Client: The target is the HTH-type transcriptional regulator SarZ from Clostridium: MDKRSFLLKYVAIIYRESQGYIDEALKKYNLSFGTYPFLLALYNNEGISQNILSEYVKVDKSFSARAIKKLIEIGYVEKIVNNEDSRAYKLYLTENAKDIVPGVLNELDGWLNMITDGLEETEKKNAESLLENMYKNVEQFNTKD

My starting minibinder is: SSELQNGLERAYGTVKADIIIEWFDGASEETIRFLESALERVKDLLRKFDAGDPSVEEEFQQLLADLAAH

Co-folded model of the target and the binder:
């Protein structure tokens, strides 16, 4: 019975625990596991469309729409309409959102430090590289017929 | 509501993860089918939430009760 991949189990556990921890840690910022990636993606790439933001975060359109709507409602994101096409708009962080980013990153770093506790810096870099290679294989499946 | 939306989205992620974890741990086919059915129920509730359906909160509470009982 233990012929199954340990990688899949460990990924699922880390994901589930990350969801719970991050929801609690970011509650003070009115953010959740589902919304913080959009805030940080915009912090690094302001002025992009909702479609590009959704592709960057790697989630479906419905989830993206809900997260972006929530971020607009709480005053972290604003839409600016394209002058040529009112359906084409770009998303920007508000000053309130920019002000909290350092605190958000600090909470995320805290979680990262917890789950990598006991690893040397080279081991952390190796783990990241291995996961990145696995991620690229997943993307290759999605782009090949 | 914001709490309902967060709860639904959290349940979506949690049930997806639990399917993998339980499958790895050798759970019965019945348990796996129950979790897969629960995932479909969450998907349906998210669609209803997007449509403004007022029944979503009650149905979500029933789903949580079913998950706790299993």
């Amino acid at each position: 019975m233990d012929k199954r991949s340990f990688l899949l189990k460990y990924v699922a556990i880390i994901y589930r625990e990350s969801q719970g921890y991050i929801d609690e840690a970011l509650k003070k910022y009115n953010l959740s596991f589902g919304t913080y990636p959009f805030l940080l993606a915009l912090y690094n790439n302001e002025g992009i469309s909702q479609n590009i933001l959704s592709e960057y975060v790697k989630v479906d359109k419905s989830f993206s729409a809900r997260a972006i709507k929530k971020l607009i409602e709480i005053g972290y994101v604003e839409k600016i309409v394209n002058n040529e096409d009112s359906r084409a708009y770009k998303l920007y962080l508000t000053e309130n959102a920019k002000d909290i980013v350092p605190g958000v990153l600090n909470e995320l770093d805290g979680w990262l430090n917890m789950i990598t506790d006991g690893l040397e810096e080279t081991e952390k870099k190796n783990a990241e590289s291995l996961l990145e290679n696995m991620y690229k294989n997943v993307e290759q499946f999605n782009t090949k017929d | 509501s914001s709490e309902l939306q967060n709860g639904l989205e959290r349940a979506y992620g949690t049930v997806k993860a639990d399917i993998i974890i339980e499958w790895f741990d050798g759970a019965s086919e019945e348990t796996i089918r129950f979790l897969e059915s629960a995932l479909e129920r969450v998907k349906d509730l998210l669609r209803k939430f997007d449509a403004g359906d007022p029944s979503v909160e009650e149905e979500f509470q029933q789903l949580l009760a079913d998950l706790a009982a299993h």

Consultant: All structures and outcomes here are computed, with none measured by experiment.

Client: Might the D18→N, I21→M, D25→E variant be expected to bind the target more poorly?

Consultant: Yes, far poorer binding is expected. In the starting binder's first helix, D18 and D25 form salt bridges with target R16 and K9, while I21 rests against target A12, I13 and R16. The variant has no reliable placement, so the three effects cannot be separated.

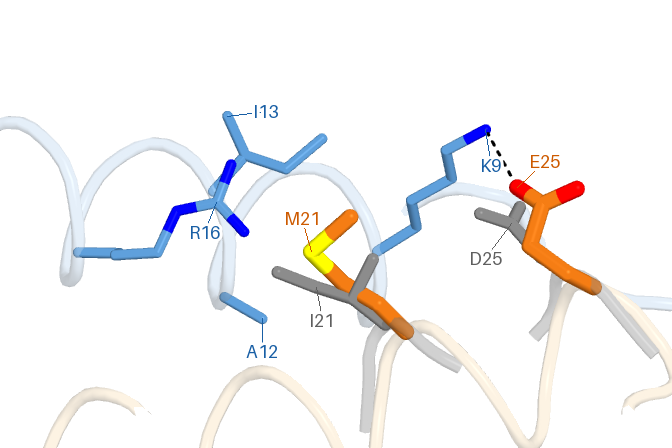
I21→M and D25→E near target K9, A12, I13 and R16, with old side chains gray, new ones orange and target residues blue. These views use one predicted model apiece and draw its polar contacts as dashes; the discussion ignores those that don't recur across predictions.

Client: Could G13→A weaken the interaction with the target?

Consultant: Yes, it likely weakens it. Binder G13, in the first helix, only grazes target Y15 and Q19. Perhaps there is no room for a methyl group, though the variant's position is too uncertain to tell.

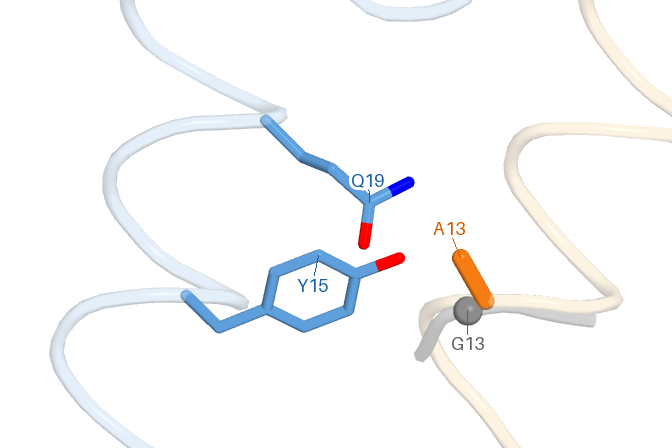
G13→A near target Y15 and Q19.

Client: Would ordering E9→R with D25→L give me a better binder than I have now?

Consultant: No, a much worse one is predicted. Binder E9 lies against target F63 and pairs with R66. Arginine would put like charges together, and leucine cannot keep D25's salt bridge to target K9. Either could explain why no convincing complex emerges.

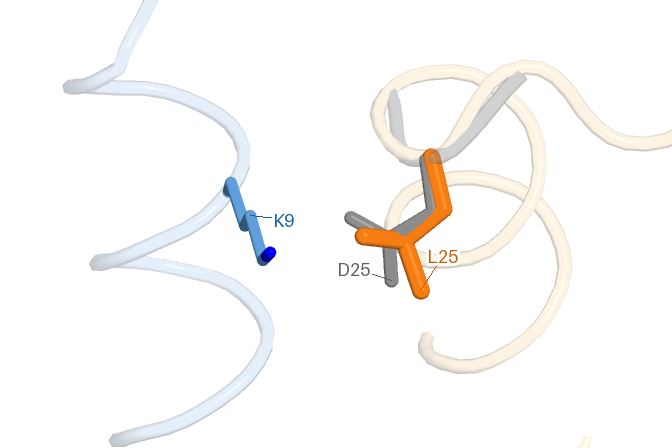
D25→L near target K9, with the variant laid onto the earlier design's pose.

Client: Before I put I20→V, L46→F and D50→P on the order sheet, tell me: do they hurt predicted binding?

Consultant: Yes, it suffers. Binder I20 contacts target L8 and A12; in the second helix, L46 skims target R66 and D50 pairs with it. Valine is shorter, phenylalanine bulkier, and proline uncharged and disruptive to helices. Without a dependable model, none can be singled out.

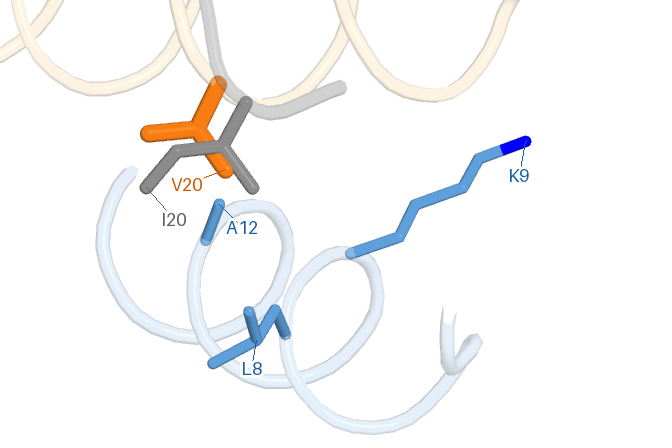
I20→V near target L8, K9 and A12.

Client: Were the binder to carry D50→S alone, how would it fare relative to the running best?

Consultant: Likely worse than the running best, which is still the starting design. The variant cannot be placed with confidence, but neutral serine cannot form a salt bridge with target R66, suggesting that this charge pair matters.

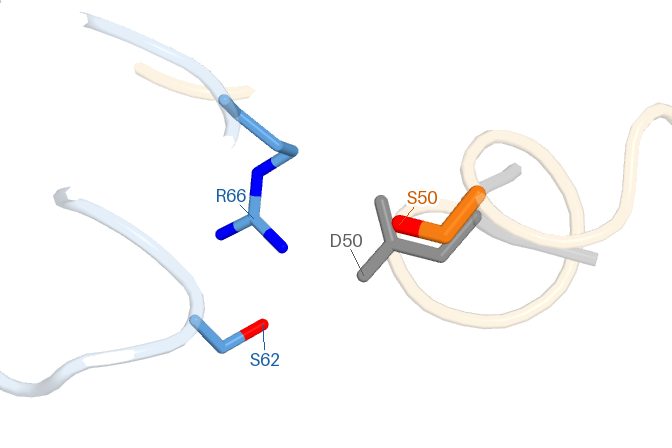
D50→S near target S62 and R66.

Client: Might the L46→I variant be expected to bind more poorly?

Consultant: Yes, poorer binding is expected. Leucine's faint contact with target R66 hardly explains it, and the new pose is uncertain. Isoleucine branches closer to the backbone, which may suit the binder's helix less well.

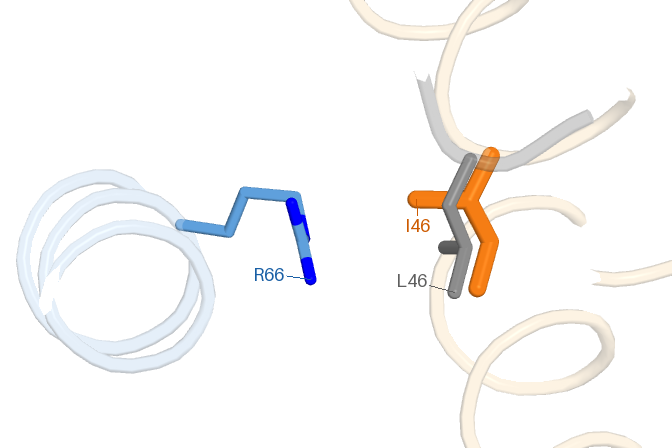
L46→I near target R66.

Client: Could D18→W with D25→G weaken the interaction?

Consultant: Yes, it likely weakens it greatly. The binder gives up the acids that pair with target R16 and K9, and glycine may also loosen the helix. These remain inferences, since no clear binding arrangement appears.

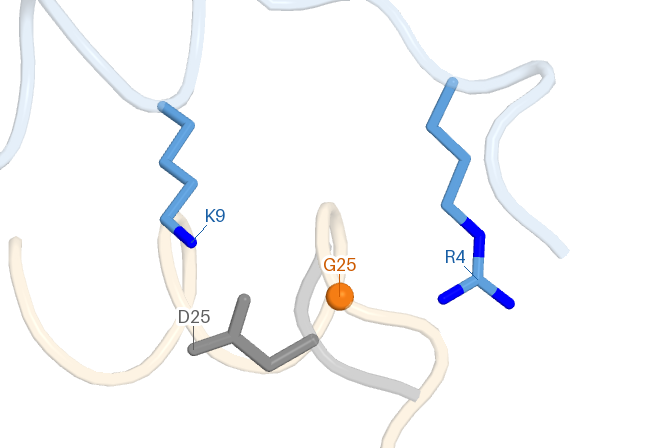
D25→G near target R4 and K9, with the variant laid onto the earlier design's pose.

Client: Would ordering D18→W with L46→D give me a better binder?

Consultant: No, a far worse one is predicted, with no trustworthy pose. Tryptophan again removes the charge facing target R16. Aspartate at binder position 46 might seem to suit nearby target R66, but it may cost hydrophobic packing.

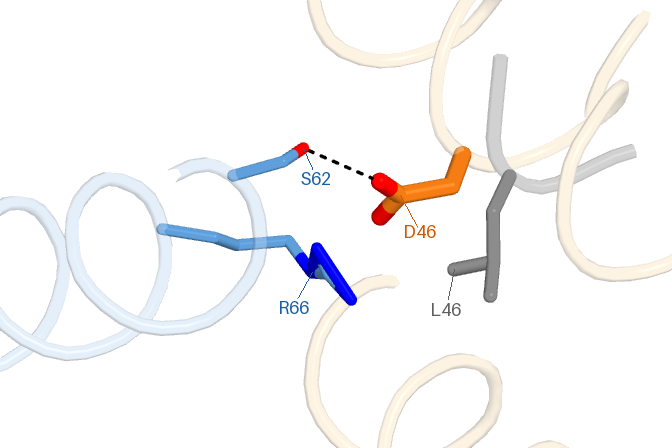
L46→D near target S62 and R66.

Client: Before I put L46→A on the order sheet, does it hurt predicted binding?

Consultant: Yes, it suffers, and the placement is unresolved. Since isoleucine also fares worse, leucine's particular shape may support the binder's fold or fit more than its marginal contact with target R66 suggests.

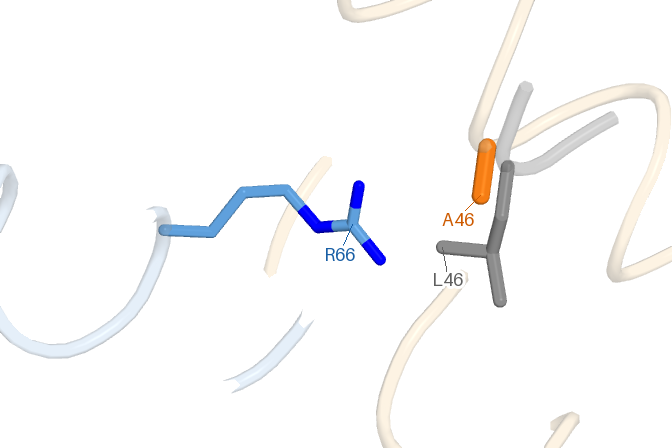
L46→A near target R66.

Client: Were the binder to carry E9→N and D18→E, how would it fare?

Consultant: Likely far worse than the running best. Asparagine is shorter than E9 and lacks its charge for target R66, while glutamate keeps the charge facing target R16 but changes its reach. The modelled complex is too doubtful to apportion the loss.

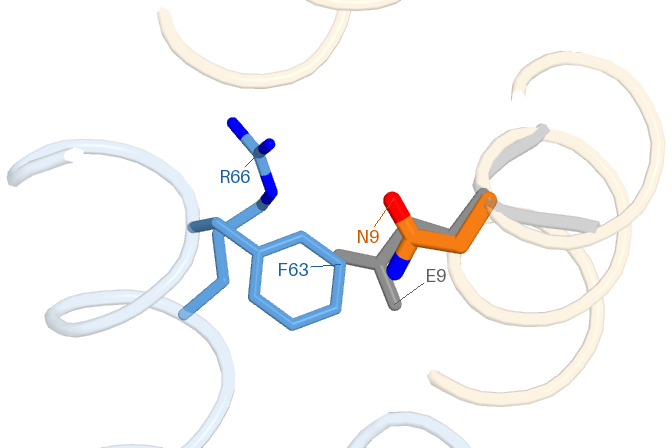
E9→N near target F63 and R66, with the variant laid onto the earlier design's pose.

Client: Might the D18→Y, L46→I variant be expected to bind more poorly?

Consultant: Yes, much poorer binding is expected. L46→I alone gives a smaller setback, so replacing the aspartate that pairs with target R16 by a bulky ring probably adds harm. No credible pose shows how.

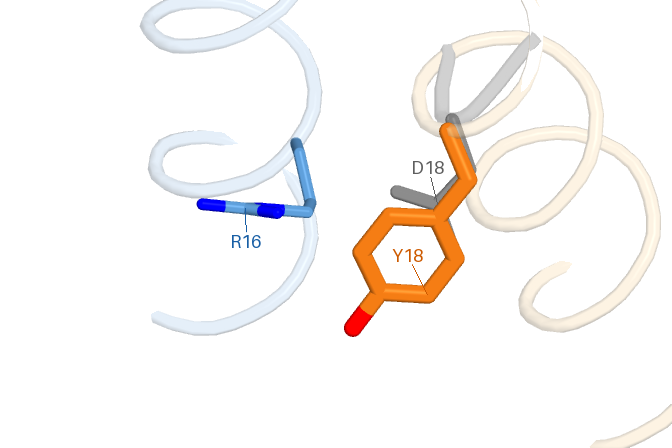
D18→Y near target R16.

Client: Could T14→Q weaken the interaction?

Consultant: Unlikely; it should strengthen it. Binder T14, in the first helix, scarcely reaches target R16 and Q19. Glutamine lies against R16 and gains a backbone hydrogen bond with Q19, and binder A17 and D18 now also nestle against R16. The longer polar side chain seems to fill this stretch better. This variant becomes the running best.

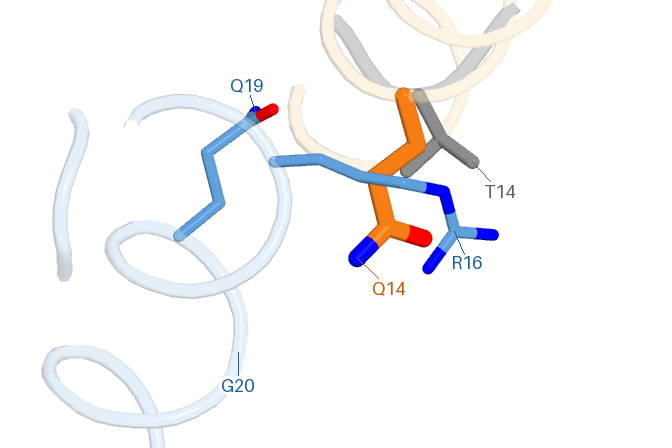
T14→Q near target R16, Q19 and G20.

Client: Would ordering Q5→M, R10→Y and D18→N on top of that give me a better binder?

Consultant: Yes, a better one is predicted. Early in the first helix, M5 gives up glutamine's hydrogen bond to the backbone of target R66 but lies along both R66 and K70, whose long carbon chains suit methionine. Y10 trades a salt bridge with target D23 for contact with Q19. N18 holds target R16 by a hydrogen bond instead of a salt bridge.

Binder Q14 also gains hydrogen bonds to target Q19 and the backbone of R16, and binder E9 gains a backbone hydrogen bond with Q19. No single mutation can take the credit, but position 18 apparently need not be charged here. All three are carried forward.

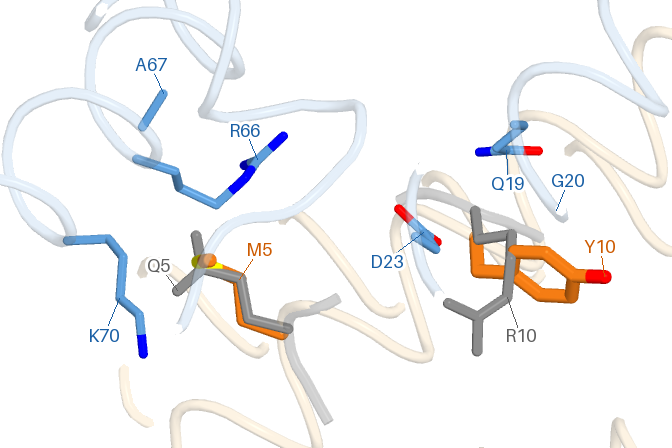
Q5→M and R10→Y near target Q19, D23, R66 and K70.

Client: Before I put Y12→E and Q14→T on the order sheet, do they hurt predicted binding?

Consultant: Yes, it suffers. Binder Y12, in the first helix, rests on target F63, whereas glutamate finds no lasting partner. Threonine loses Q14's hydrogen bonds to target R16 and Q19, and the binder's E9 and A17 lose contacts with target Q19 and Y15, respectively. Binder Y10 gains contacts around target Q19, G20 and D23, apparently too little to compensate.

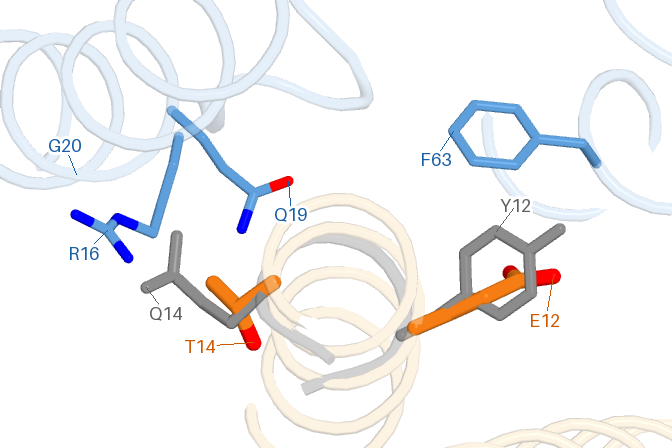
Q14→T and Y12→E near target R16, Q19 and F63.

Client: Were the binder to carry I20→T, how would it fare?

Consultant: Likely worse than the running best. Threonine still touches target A12, but binder Y12 loses contact with target F63. A smaller, more polar residue may suit this hydrophobic spot less well, though the distant loss has no clear explanation.

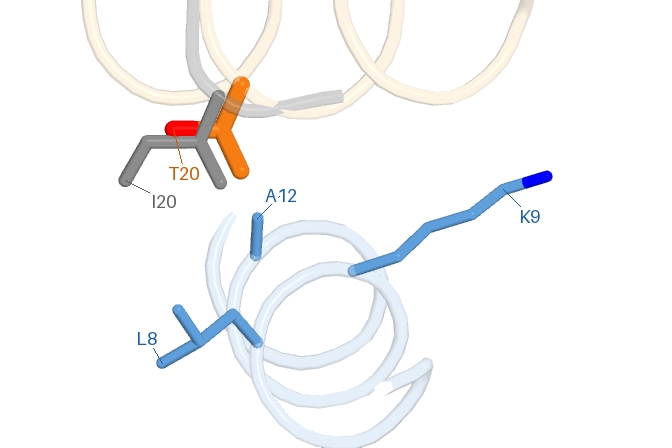
I20→T near target L8, K9 and A12.

Client: Might the S2→V, Y12→W, Q14→F variant be expected to bind more poorly?

Consultant: Yes, far poorer binding is expected. At the binder's N-terminus, valine touches target K70 but loses serine's hydrogen bond to it. W12 still meets target F63. F14 lies against target R16 and keeps a backbone hydrogen bond with Q19, but cannot make glutamine's side-chain bonds. The backbone bond to Q19 from binder E9 gives way to one from Y10. Lost polar contacts plausibly contribute, though no mutation is isolated.

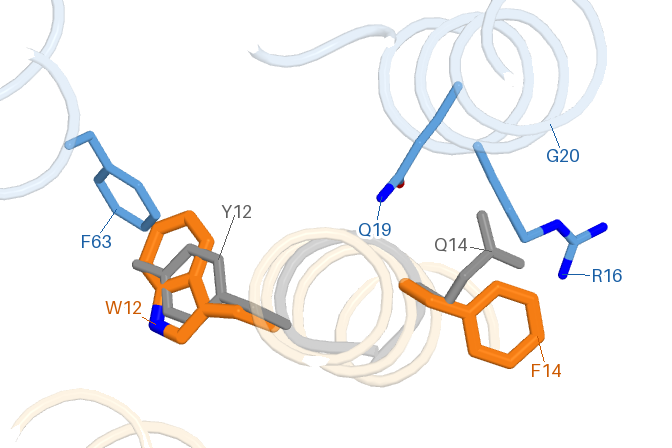
Q14→F and Y12→W near target R16, Q19 and F63.

Client: Could Q14→F, A17→Q and D25→E weaken the interaction?

Consultant: Yes, likely by a wide margin. Phenylalanine again removes the amide serving target R16 and Q19. Glutamine may crowd the spot where binder A17 fits against target Y15 and R16, and glutamate lengthens the acid paired with target K9. With the binder's placement unsettled, these are only possibilities.

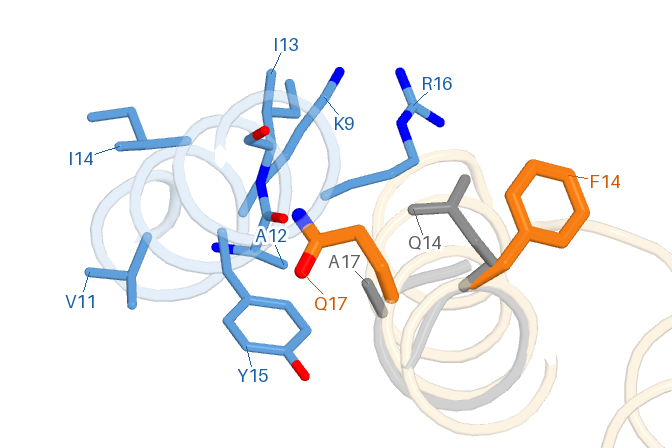
Q14→F and A17→Q near target A12, Y15 and R16, with the variant laid onto the earlier design's pose.

Client: Would ordering E22→A with F24→S give me a better binder?

Consultant: Yes, a better one is predicted. Both sit late in the first helix, and position 22 has no persistent target contact either way. F24 lies against target S5, L8 and K9; serine keeps the K9 contact and hydrogen-bonds to the backbone of S5. Binder W23 now reaches target L8, and binder A17 shifts from target Y15 to A12. The smaller residue may let the helix settle in, although E22→A could also contribute. Both are kept.

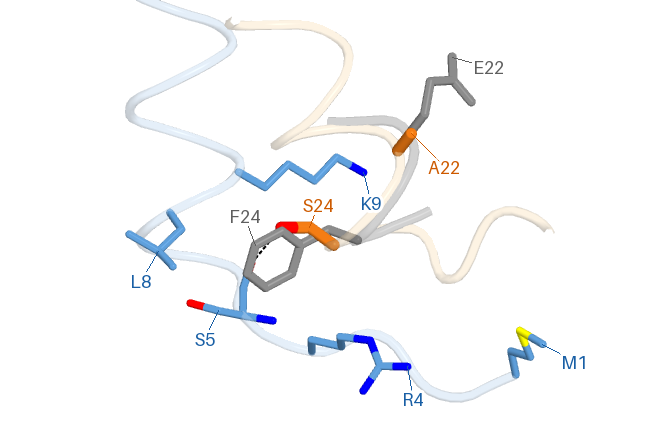
F24→S and E22→A near target R4, S5, L8 and K9.

Client: Which design comes out best overall?

Consultant: That last variant, combining Q5→M, R10→Y, T14→Q, D18→N, E22→A and F24→S. It has a confidently modelled interface and is predicted to bind far better than the start: SSELMNGLEYAYGQVKANIIIAWSDGASEETIRFLESALERVKDLLRKFDAGDPSVEEEFQQLLADLAAH

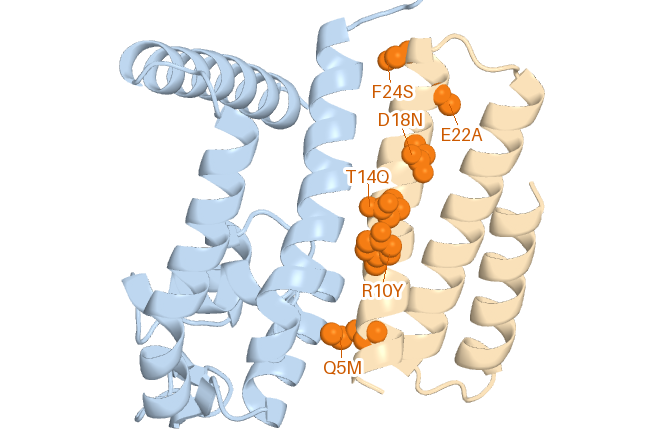
The final complex, with the target pale blue, the binder pale orange and side chains that differ from the start as orange spheres.

Client: So what does this target want from a binder?

Consultant: The predictions favor a first helix that combines hydrogen bonding with close hydrophobic packing. At its center, glutamine at binder position 14 engages target R16 and Q19, supported by Y10, a small A17 and a compact polar N18. The binder's hydrophobic I20, I21 and W23 cover the target's R4, L8, A12 and I13, with a small polar S24 beside target S5.

The models also favor acids facing the target's basic residues: binder D25 at K9, and binder E9 and D50 at R66. Binder S2 hydrogen-bonds to target K70, M5 and F49 lie along target R66, and Y12 and L46 meet target F63.

On their own, the changes to avoid are alanine at binder position 13, threonine at 20, isoleucine or alanine at 46, and serine at 50. Aromatic rings at 14 or 18 and replacements of E9 or D25 also look unfavorable, though that evidence comes only from combined mutations.